Changing a minibinder against COQ10, one mutant at a time

The target is the coenzyme Q-binding protein COQ10 from Rhodothalassium salexigens, possibly one domain of it, and the binder is a 93-residue minibinder.

Target sequence: MATLSLARDVTFPRDHVYDIVADVARYPDFLPGFQAVRVEGHRGHELIVRQSLGLKGLRQTFRTYATFDRPNWIRIRTTERPFRTLDQVWRFEEPKSHQTRVRLDVEYTFSDPLVKRFSERLFPFLMRQSMDAFIDRARRTDPRRAGHNR
Starting binder sequence: DDDDEEEEDDDEEREEARAAEEIYFLMSMALKVLEHLVRKARRSSDGRREFRRKARSLLSLLEDNEGIFMRPDRRVRRFFRREARRLARRLRR

Backbone model:
């Protein structure tokens, strides 16, 4: 079991940032490596999400199961290949007006020992790029973005 | 009477295939991130600074773990080597 934790402080409303992360169907528009996402339905409180990631022609398709507590947290899990296990928890805190802390805690497992060692360096890098892409998307779509006129 | 014989439990081959699939995923995502960074670099000076920093780190990581990348698929391995060399040349400029 490997873990990583990321955090970013941003000046966007919490609901806005939350909704960017929650809108899984739009991930292919801005997240590197997402080729397609299809919401397949619900199972109780879980959203069933089918994702195709990676290189065209070599993409891997698997399902994740997402639960939501808007605007506080999102949990995304899978036990499907290429993961042995994946458990992501996104948390959104608003310690002050107009200031949001976005946190991502991930637990993940790959099966092969060499892959595990490599993934401890590469997977955090990939998740940081995803976090950067989410924040960039939120900045570009901030409903309060009237331009900086001062 | 069924004399169909199921040979051999291929657990070791399935473990190797799973390991290859895992490597595939990681390599594939790394390449997509590199492509994304190149596109951003073409759009702005902020993108070029981000590319220089992040791509150098990623290429170093891939080079340090080249052995893993040599195993699962010749076409993917060849593609990653070509892309790594291309990006290394850009970083020197």
């Amino acid at each position: 079991m490997a873990t990583l934790s990321l955090a970013r402080d941003v000046t966007f409303p919490r609901d806005h940032v939350y909704d960017i992360v929650a809108d899984v169907a739009r991930y292919p528009d801005f997240l590197p490596g997402f080729q397609a996402v299809r919401v397949e339905g619900h199972r109780g409180h879980e959203l069933i999400v089918r994702q195709s990631l990676g290189l065209k022609g070599l993409r891997q398709t698997f399902r994740t199961y997402a639960t939501f507590d808007r605007p506080n947290w999102i949990r995304i899990r899978t036990t499907e290949r290429p993961f042995r296990t994946l458990d992501q928890v996104w948390r959104f805190e608003e310690p002050k007006s107009h200031q949001t802390r976005v946190r991502l805690d991930v637990e993940y497992t790959f099966s092969d020992p060499l892959v595990k060692r490599f993934s401890e360096r590469l997977f955090p890098f990939l998740m940081r790029q995803s976090m950067d892409a989410f924040i960039d998307r939120a900045r570009r779509t901030d409903p309060r973005r009237a331009g900086h006129n001062r | 009477d069924d004399d169909d014989e199921e040979e051999e439990d291929d657990d070791e081959e399935r473990e190797e295939a799973r390991a290859a699939e895992e490597i595939y995923f990681l390599m594939s995502m790394a390449l997509k991130v590199l492509e994304h960074l190149v596109r951003k670099a073409r759009r702005s000076s902020d993108g070029r600074r981000e590319f220089r920093r992040k791509a150098r780190s990623l290429l170093s990581l891939l080079e340090d773990n080249e052995g893993i990348f040599m195993r699962p698929d010749r076409r993917v391995r060849r593609f990653f080597r070509r892309e790594a060399r291309r990006l290394a040349r850009r970083l020197r400029r």

Every structure and every change in binding described here was predicted by a computational model; none was observed in an experiment.

1. The first mutant carried two changes to the starting design, which was the current lead: Ser28 to Leu in helix 1, and Phe69 to Ile in a loop. It was predicted to bind less tightly than the current lead, so the starting design stayed in place. Ser28 had rested against the target's Gly54 and Leu55, and its side chain had hydrogen-bonded to the backbone of Leu55. Leu28 kept both neighbors but lost the hydrogen bond, which a hydrocarbon side chain cannot make. Phe69 had no steady partner on the target, whereas Ile69 met the target's Phe118. The lost hydrogen bond may have mattered, but with two changes made together the drop cannot be assigned to either.

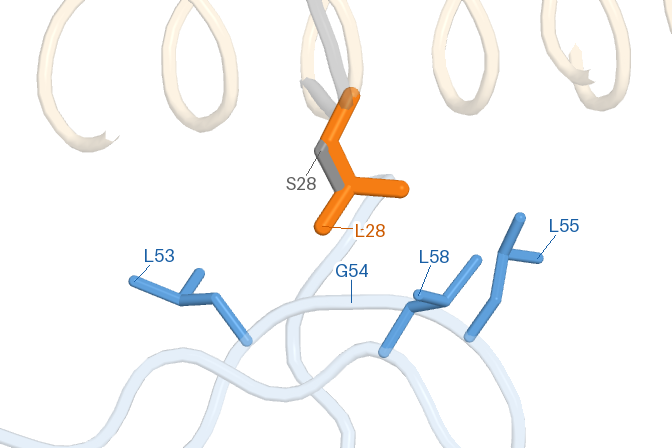
Ser28 to Leu in the binder, old side chain gray and new one orange, with the target's Leu53, Gly54, Leu55 and Leu58 in blue. Each close-up shows one of several predicted models, with close polar atoms joined by dashes; some don't hold up in repeat predictions, and the text doesn't count them.

2. The next mutant changed the same helix 1 position, this time Ser28 to Pro. What it did to predicted binding was reduce it, and by a wide margin; the current lead was unchanged. Pro28 still touched the target's Gly54 and Leu55 and even added Leu58, but the side-chain hydrogen bond to the backbone of Leu55 was gone. Farther along the helix, the binder's Glu22 also lost its hydrogen bond to the target's Ser111. The likeliest reason lies in the binder itself: proline fits poorly inside a helix, and helix 1 carries much of the contact surface.

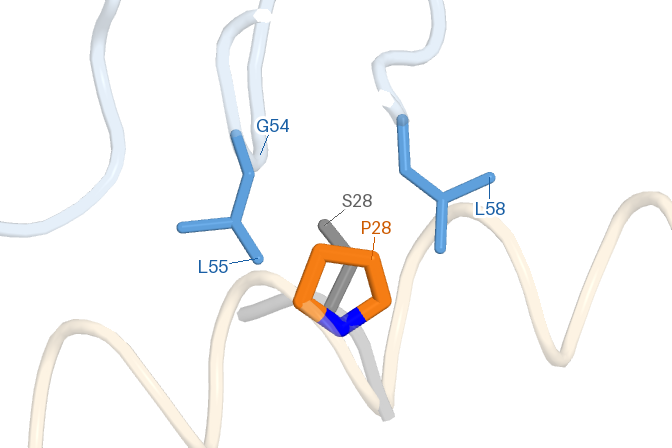
Ser28 to Pro in the binder, beside the target's Gly54, Leu55 and Leu58.

3. Two neighboring acids in helix 1 were reversed in charge next, Glu21 to Lys and Glu22 to Lys. The predicted verdict was a loss, and the starting design remained the current lead. Glu21 had formed a salt bridge with the target's Arg81, and its backbone had hydrogen-bonded to Gln60. Glu22 had hydrogen-bonded to Ser111 and to the backbone of Ser111 and Asp112, while touching Phe110 and Val115. Lys21 kept no steady contact, and Lys22 lay against the target's Pro82 with its positive charge near that of Arg81. Attraction had probably given way to repulsion, though the mutant does not show which lysine cost more.

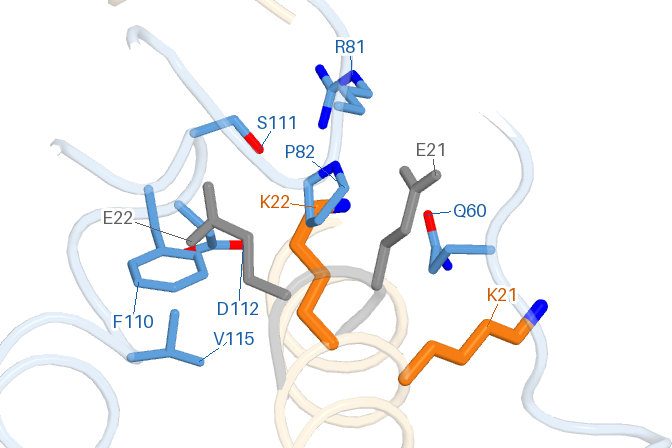
Glu21 to Lys and Glu22 to Lys in the binder, with the target's Gln60, Arg81, Pro82, Phe110, Ser111, Asp112 and Val115.

4. Glu22 was then changed on its own, to Asp, which keeps the negative charge on a side chain one carbon shorter. This mutant was predicted to bind more tightly than the current lead, and it became the new one. Asp22 gave up the hydrogen bonds to Ser111 and to the backbone of Ser111 and Asp112. In their place it formed a salt bridge with the target's Arg81 and a hydrogen bond to Gln60, and it touched Pro82 and Val115. Glu21 lost its own salt bridge with Arg81, so that attraction had moved from one binder acid to the next rather than doubled. The shorter acid may simply suit this spot better, but the contacts alone do not settle why the exchange was favorable.

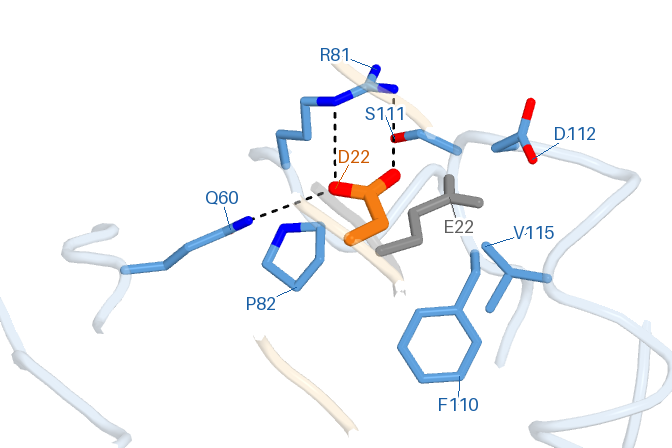
Glu22 to Asp in the binder, with the target's Gln60, Arg81, Pro82, Phe110, Ser111, Asp112 and Val115.

5. Building on Asp22, the next mutant combined Leu61 to Ile in helix 2 with Arg71 to His in a loop. What the pair did to predicted binding was improve it, and the mutant was carried forward as the current lead. Leu61 had rested on the target's Arg121; Ile61 touched Arg121, Leu122 and Phe125. Arg71 had only grazed the target's Leu114, and His71 made no steady contact. Nearby in helix 2, the binder's Asp64 gained a salt bridge with Arg121, and the side chain of Asn65 a hydrogen bond to the backbone of Phe118. Ser28, however, lost its hydrogen bond to the backbone of Leu55. The wider nonpolar contact at position 61 is a plausible source of the gain, but the two changes were never separated.

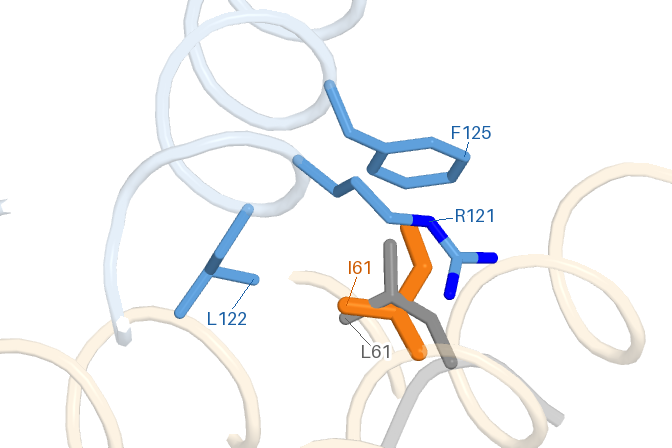
Leu61 to Ile in the binder, with the target's Arg121, Leu122 and Phe125.

6. Glu7 to Asp and Ser60 to Gln, in helices 1 and 2, made up the next mutant. The predicted verdict was neutral, and the current lead stayed. Residue 7 had no steady contact with the target before or after. Ser60 had just brushed the target's Arg121, and Gln60 of the binder did not hold even that. Changes at positions that do so little at the interface would be expected to matter little.

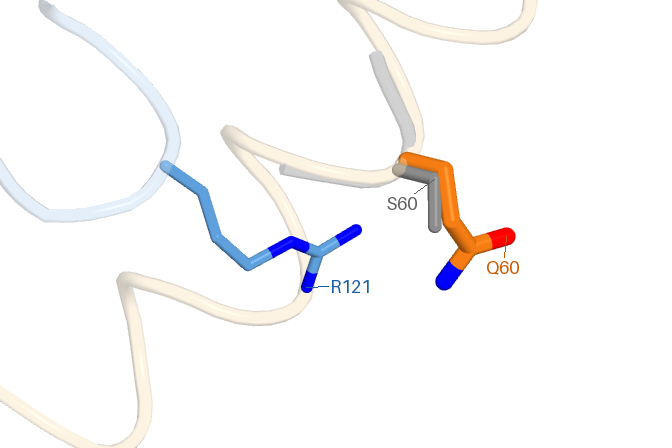
Ser60 to Gln in the binder, near the target's Arg121.

7. Two helix 1 changes came next, Glu21 to Arg and Leu26 to Phe. The mutant was predicted to be a looser binder than the current lead, and it was set aside. Glu21 had made only slight contact with the target's Gln60; Arg21 formed a backbone hydrogen bond to it. Leu26 had sat against the target's Phe118. Phe26 left that residue for Pro82, Phe83, Phe110, Val115, Ser119 and Phe123. Meanwhile the binder's Met27, Val33 and Leu37 lost contacts with Phe118, Leu126 and Phe125 respectively. The larger ring may have gained its own contacts at its neighbors' expense, but this mutant alone could not separate the two changes.

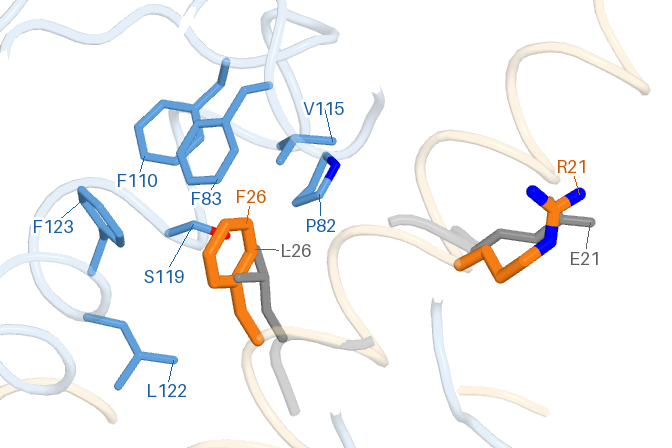
Glu21 to Arg and Leu26 to Phe in the binder, with the target's Pro82, Phe83, Phe110, Val115, Ser119, Leu122 and Phe123.

8. Glu21 to Arg was then tried alone. What it did to predicted binding was reduce it greatly, so the current lead held. Arg21 had the same slight contact with the target's Gln60 as Glu21 before it. The differences lay elsewhere: the binder's Asp22 lost its hydrogen bond to Ser111, Ala30 its contact with Leu122, and Val33 its contact with Leu126. Since the direct contact hardly changed, charge is the simplest inference: a positive side chain replaced a negative one in the region of the target's Arg81.

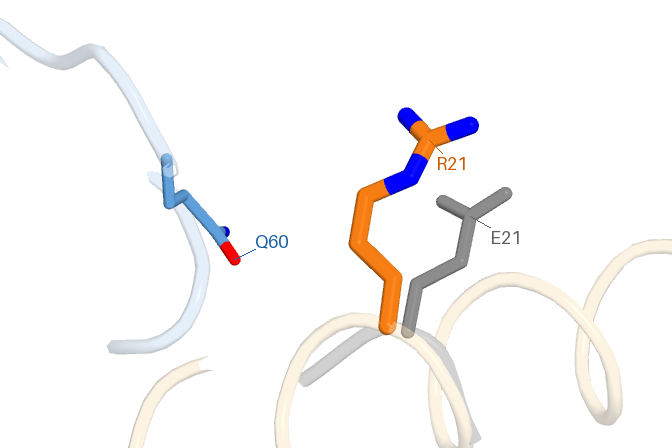
Glu21 to Arg in the binder, near the target's Gln60.

9. In helix 2, Ser57 was changed to Glu. The predicted verdict was neutral, and the current lead was kept. Ser57 had only skimmed the target's Phe125. Glu57 rested against Phe125 and formed a salt bridge with the target's Arg128. A new salt bridge might look like a sure gain, but the cost of drawing charged groups away from water may have offset it.

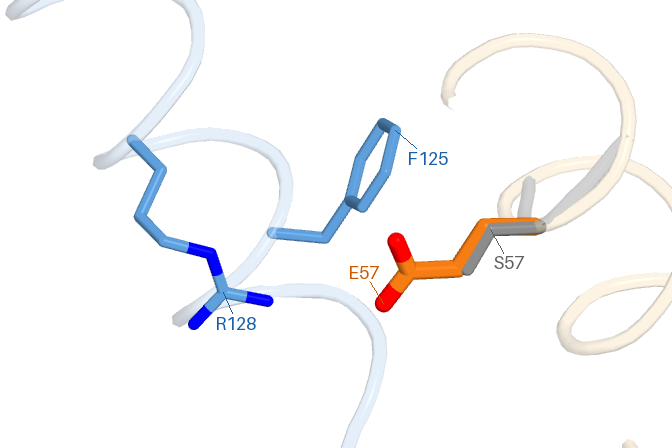
Ser57 to Glu in the binder, with the target's Phe125 and Arg128.

10. The same Ser57 to Glu change was next paired with Lys40 to Arg in helix 1. This mutant was predicted to bind about as well as the current lead, which was not replaced. Lys40 had formed a salt bridge with the target's Asp136 while lying near the positive Arg140, and Arg40 did exactly the same. Glu57 again touched Phe125, this time without the salt bridge to Arg128. Swapping one positive side chain for another probably preserved what mattered at position 40.

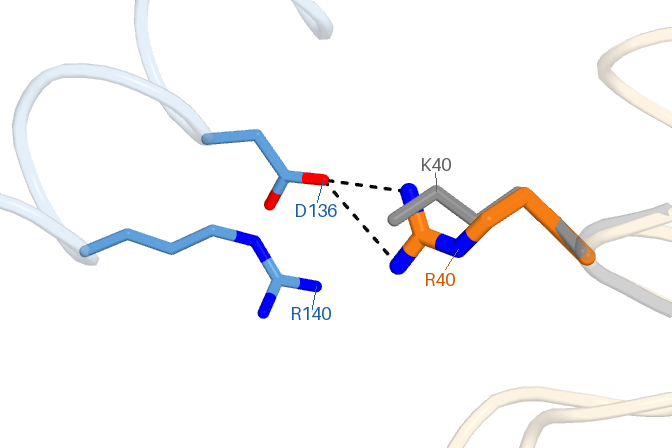
Lys40 to Arg in the binder, with the target's Asp136 and Arg140.

11. Val33 to Asn, in helix 1, put a polar side chain in place of a nonpolar one. What it did to predicted binding was reduce it by a wide margin, and the current lead stayed. Val33 had rested on the target's Leu126 and Gln129. Asn33 kept both, added Pro32 and gained a hydrogen bond to Gln129. The binder's Asp22, however, lost its hydrogen bond to Ser111, and Leu37 its contact with Phe125. A polar group beside Leu126 was probably a poor match that one new hydrogen bond did not repay.

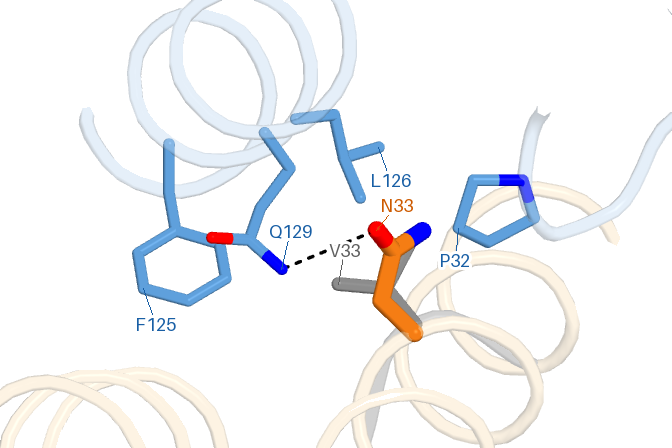
Val33 to Asn in the binder, with the target's Pro32, Phe125, Leu126 and Gln129.

12. Arg18 to Lys was a conservative change near the start of the contacting part of helix 1. The predicted verdict was a loss, and Arg18 was retained. Arg18 had lain against the target's Arg81 despite their matching charges. Lys18 stayed against Arg81, still positive, and added a backbone hydrogen bond to it. These contacts do not explain the decline.

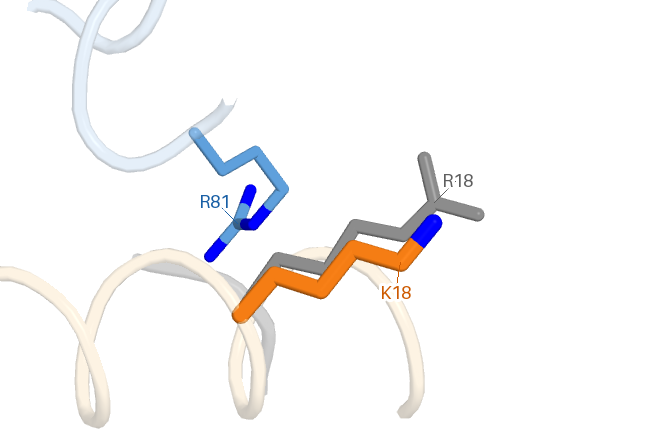
Arg18 to Lys in the binder, against the target's Arg81.

13. Leu26 to Phe now appeared without a partner. The mutant was predicted to be a much looser binder than the current lead, and it was not carried forward. Phe26 kept the target's Phe118 and added Pro82, Phe83 and Phe110. Around it, the binder's Asp22 lost its hydrogen bond to Ser111, and Ala30 its contact with Leu122, although Glu21 gained a salt bridge with Arg81. The bulkier ring may have disturbed its neighbors, so that more contact at one position did not mean a better interface.

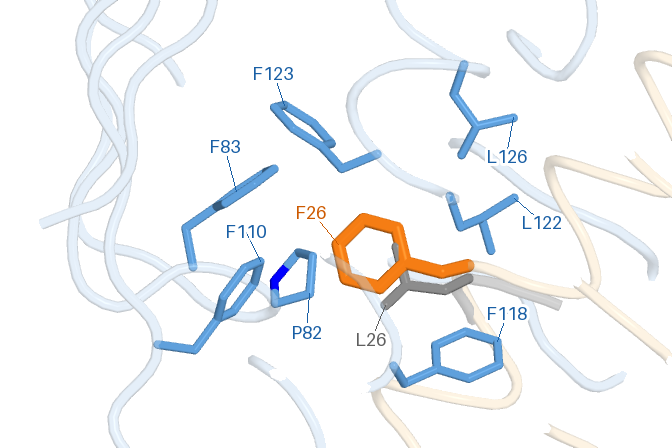
Leu26 to Phe in the binder, with the target's Pro82, Phe83, Phe110, Phe118, Leu122, Phe123 and Leu126.

14. Position 18 was revisited with Arg18 to Ser. What this did to predicted binding was reduce it sharply, leaving the current lead in place. Ser18 made a hydrogen bond to the target's Arg81 but lost the broader contact of the long arginine side chain. Asp22 again lost its hydrogen bond to Ser111, while Glu21 gained a salt bridge with Arg81. Removing a like charge did not help, perhaps because serine is too small to cover the same surface.

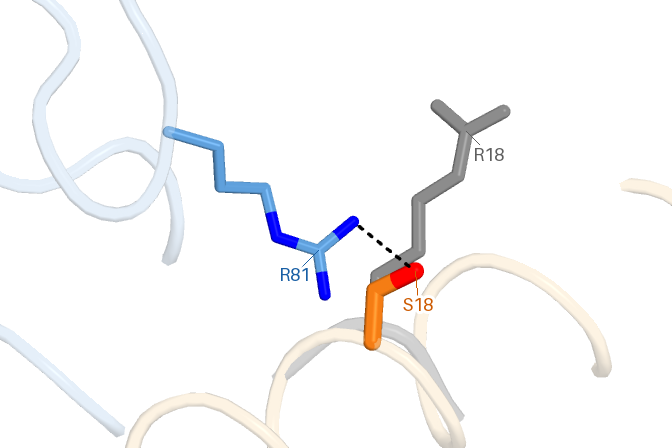
Arg18 to Ser in the binder, near the target's Arg81.

15. Arg18 to Lys and Leu26 to Phe were then combined. The predicted verdict was neutral, so the current lead was kept. Lys18 remained against the target's Arg81, and Phe26 touched Pro82, Phe83, Phe110, Val115, Phe118, Ser119 and Phe123. Each change alone had been predicted to weaken binding, yet together they roughly broke even. The losses around Asp22 and Ala30 seen with Phe26 alone did not recur, but the contacts do not show why.

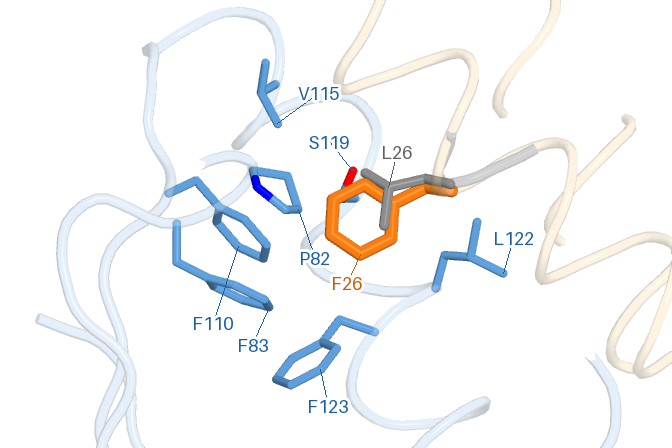
Leu26 to Phe in the binder, made together with Arg18 to Lys, with the target's Pro82, Phe83, Phe110, Val115, Ser119, Leu122 and Phe123.

The best design overall was the mutant from paragraph 5, which differs from the start by Glu22 to Asp, Leu61 to Ile and Arg71 to His. It was predicted to bind far better than the starting design.

Final binder sequence: DDDDEEEEDDDEEREEARAAEDIYFLMSMALKVLEHLVRKARRSSDGRREFRRKARSLLSILEDNEGIFMHPDRRVRRFFRREARRLARRLRR

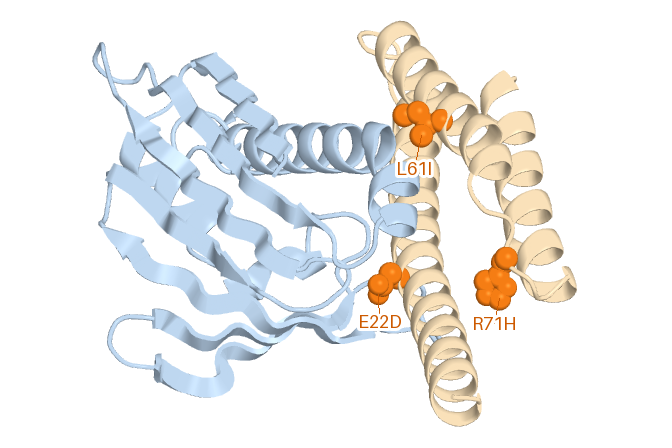
The whole final complex, target pale blue and binder pale orange, with the side chains that differ from the start shown as orange spheres.

What this target wants from a binder, as far as the predictions show, is a long helix with a nonpolar face and well-placed charges, supported by a second helix. In helix 1, the predictions favor an acid at position 22, with Asp ahead of Glu, to meet the target's Arg81. They also favor keeping Glu21 negative, since Arg there was costly by itself. Arg18 is best kept: Lys and Ser were both predicted to be worse alone, though Lys was tolerated alongside Phe26. Leu suits position 26 beside Phe118, and Phe brought no gain in any combination tried. Position 28 favors the small, polar Ser next to Gly54 and Leu55; Pro was strongly disfavored, while the evidence against Leu is clouded by a second change. Position 33 calls for a nonpolar side chain such as Val against Leu126. Position 40 calls for a positive one, Lys or Arg, facing Asp136.

In helix 2, Ile61 lies across Arg121, Leu122 and Phe125, and Asp64 pairs with Arg121, while Lys54 pairs with Asp132. Ile61 arrived together with His71, so its own value remains likely rather than shown. The predictions advise against positive charge at positions 21 and 22, proline within helix 1, and polar groups at position 33. They also caution against judging a change by its new contacts alone, since several mutants gained contacts and were still predicted to bind no better, or worse.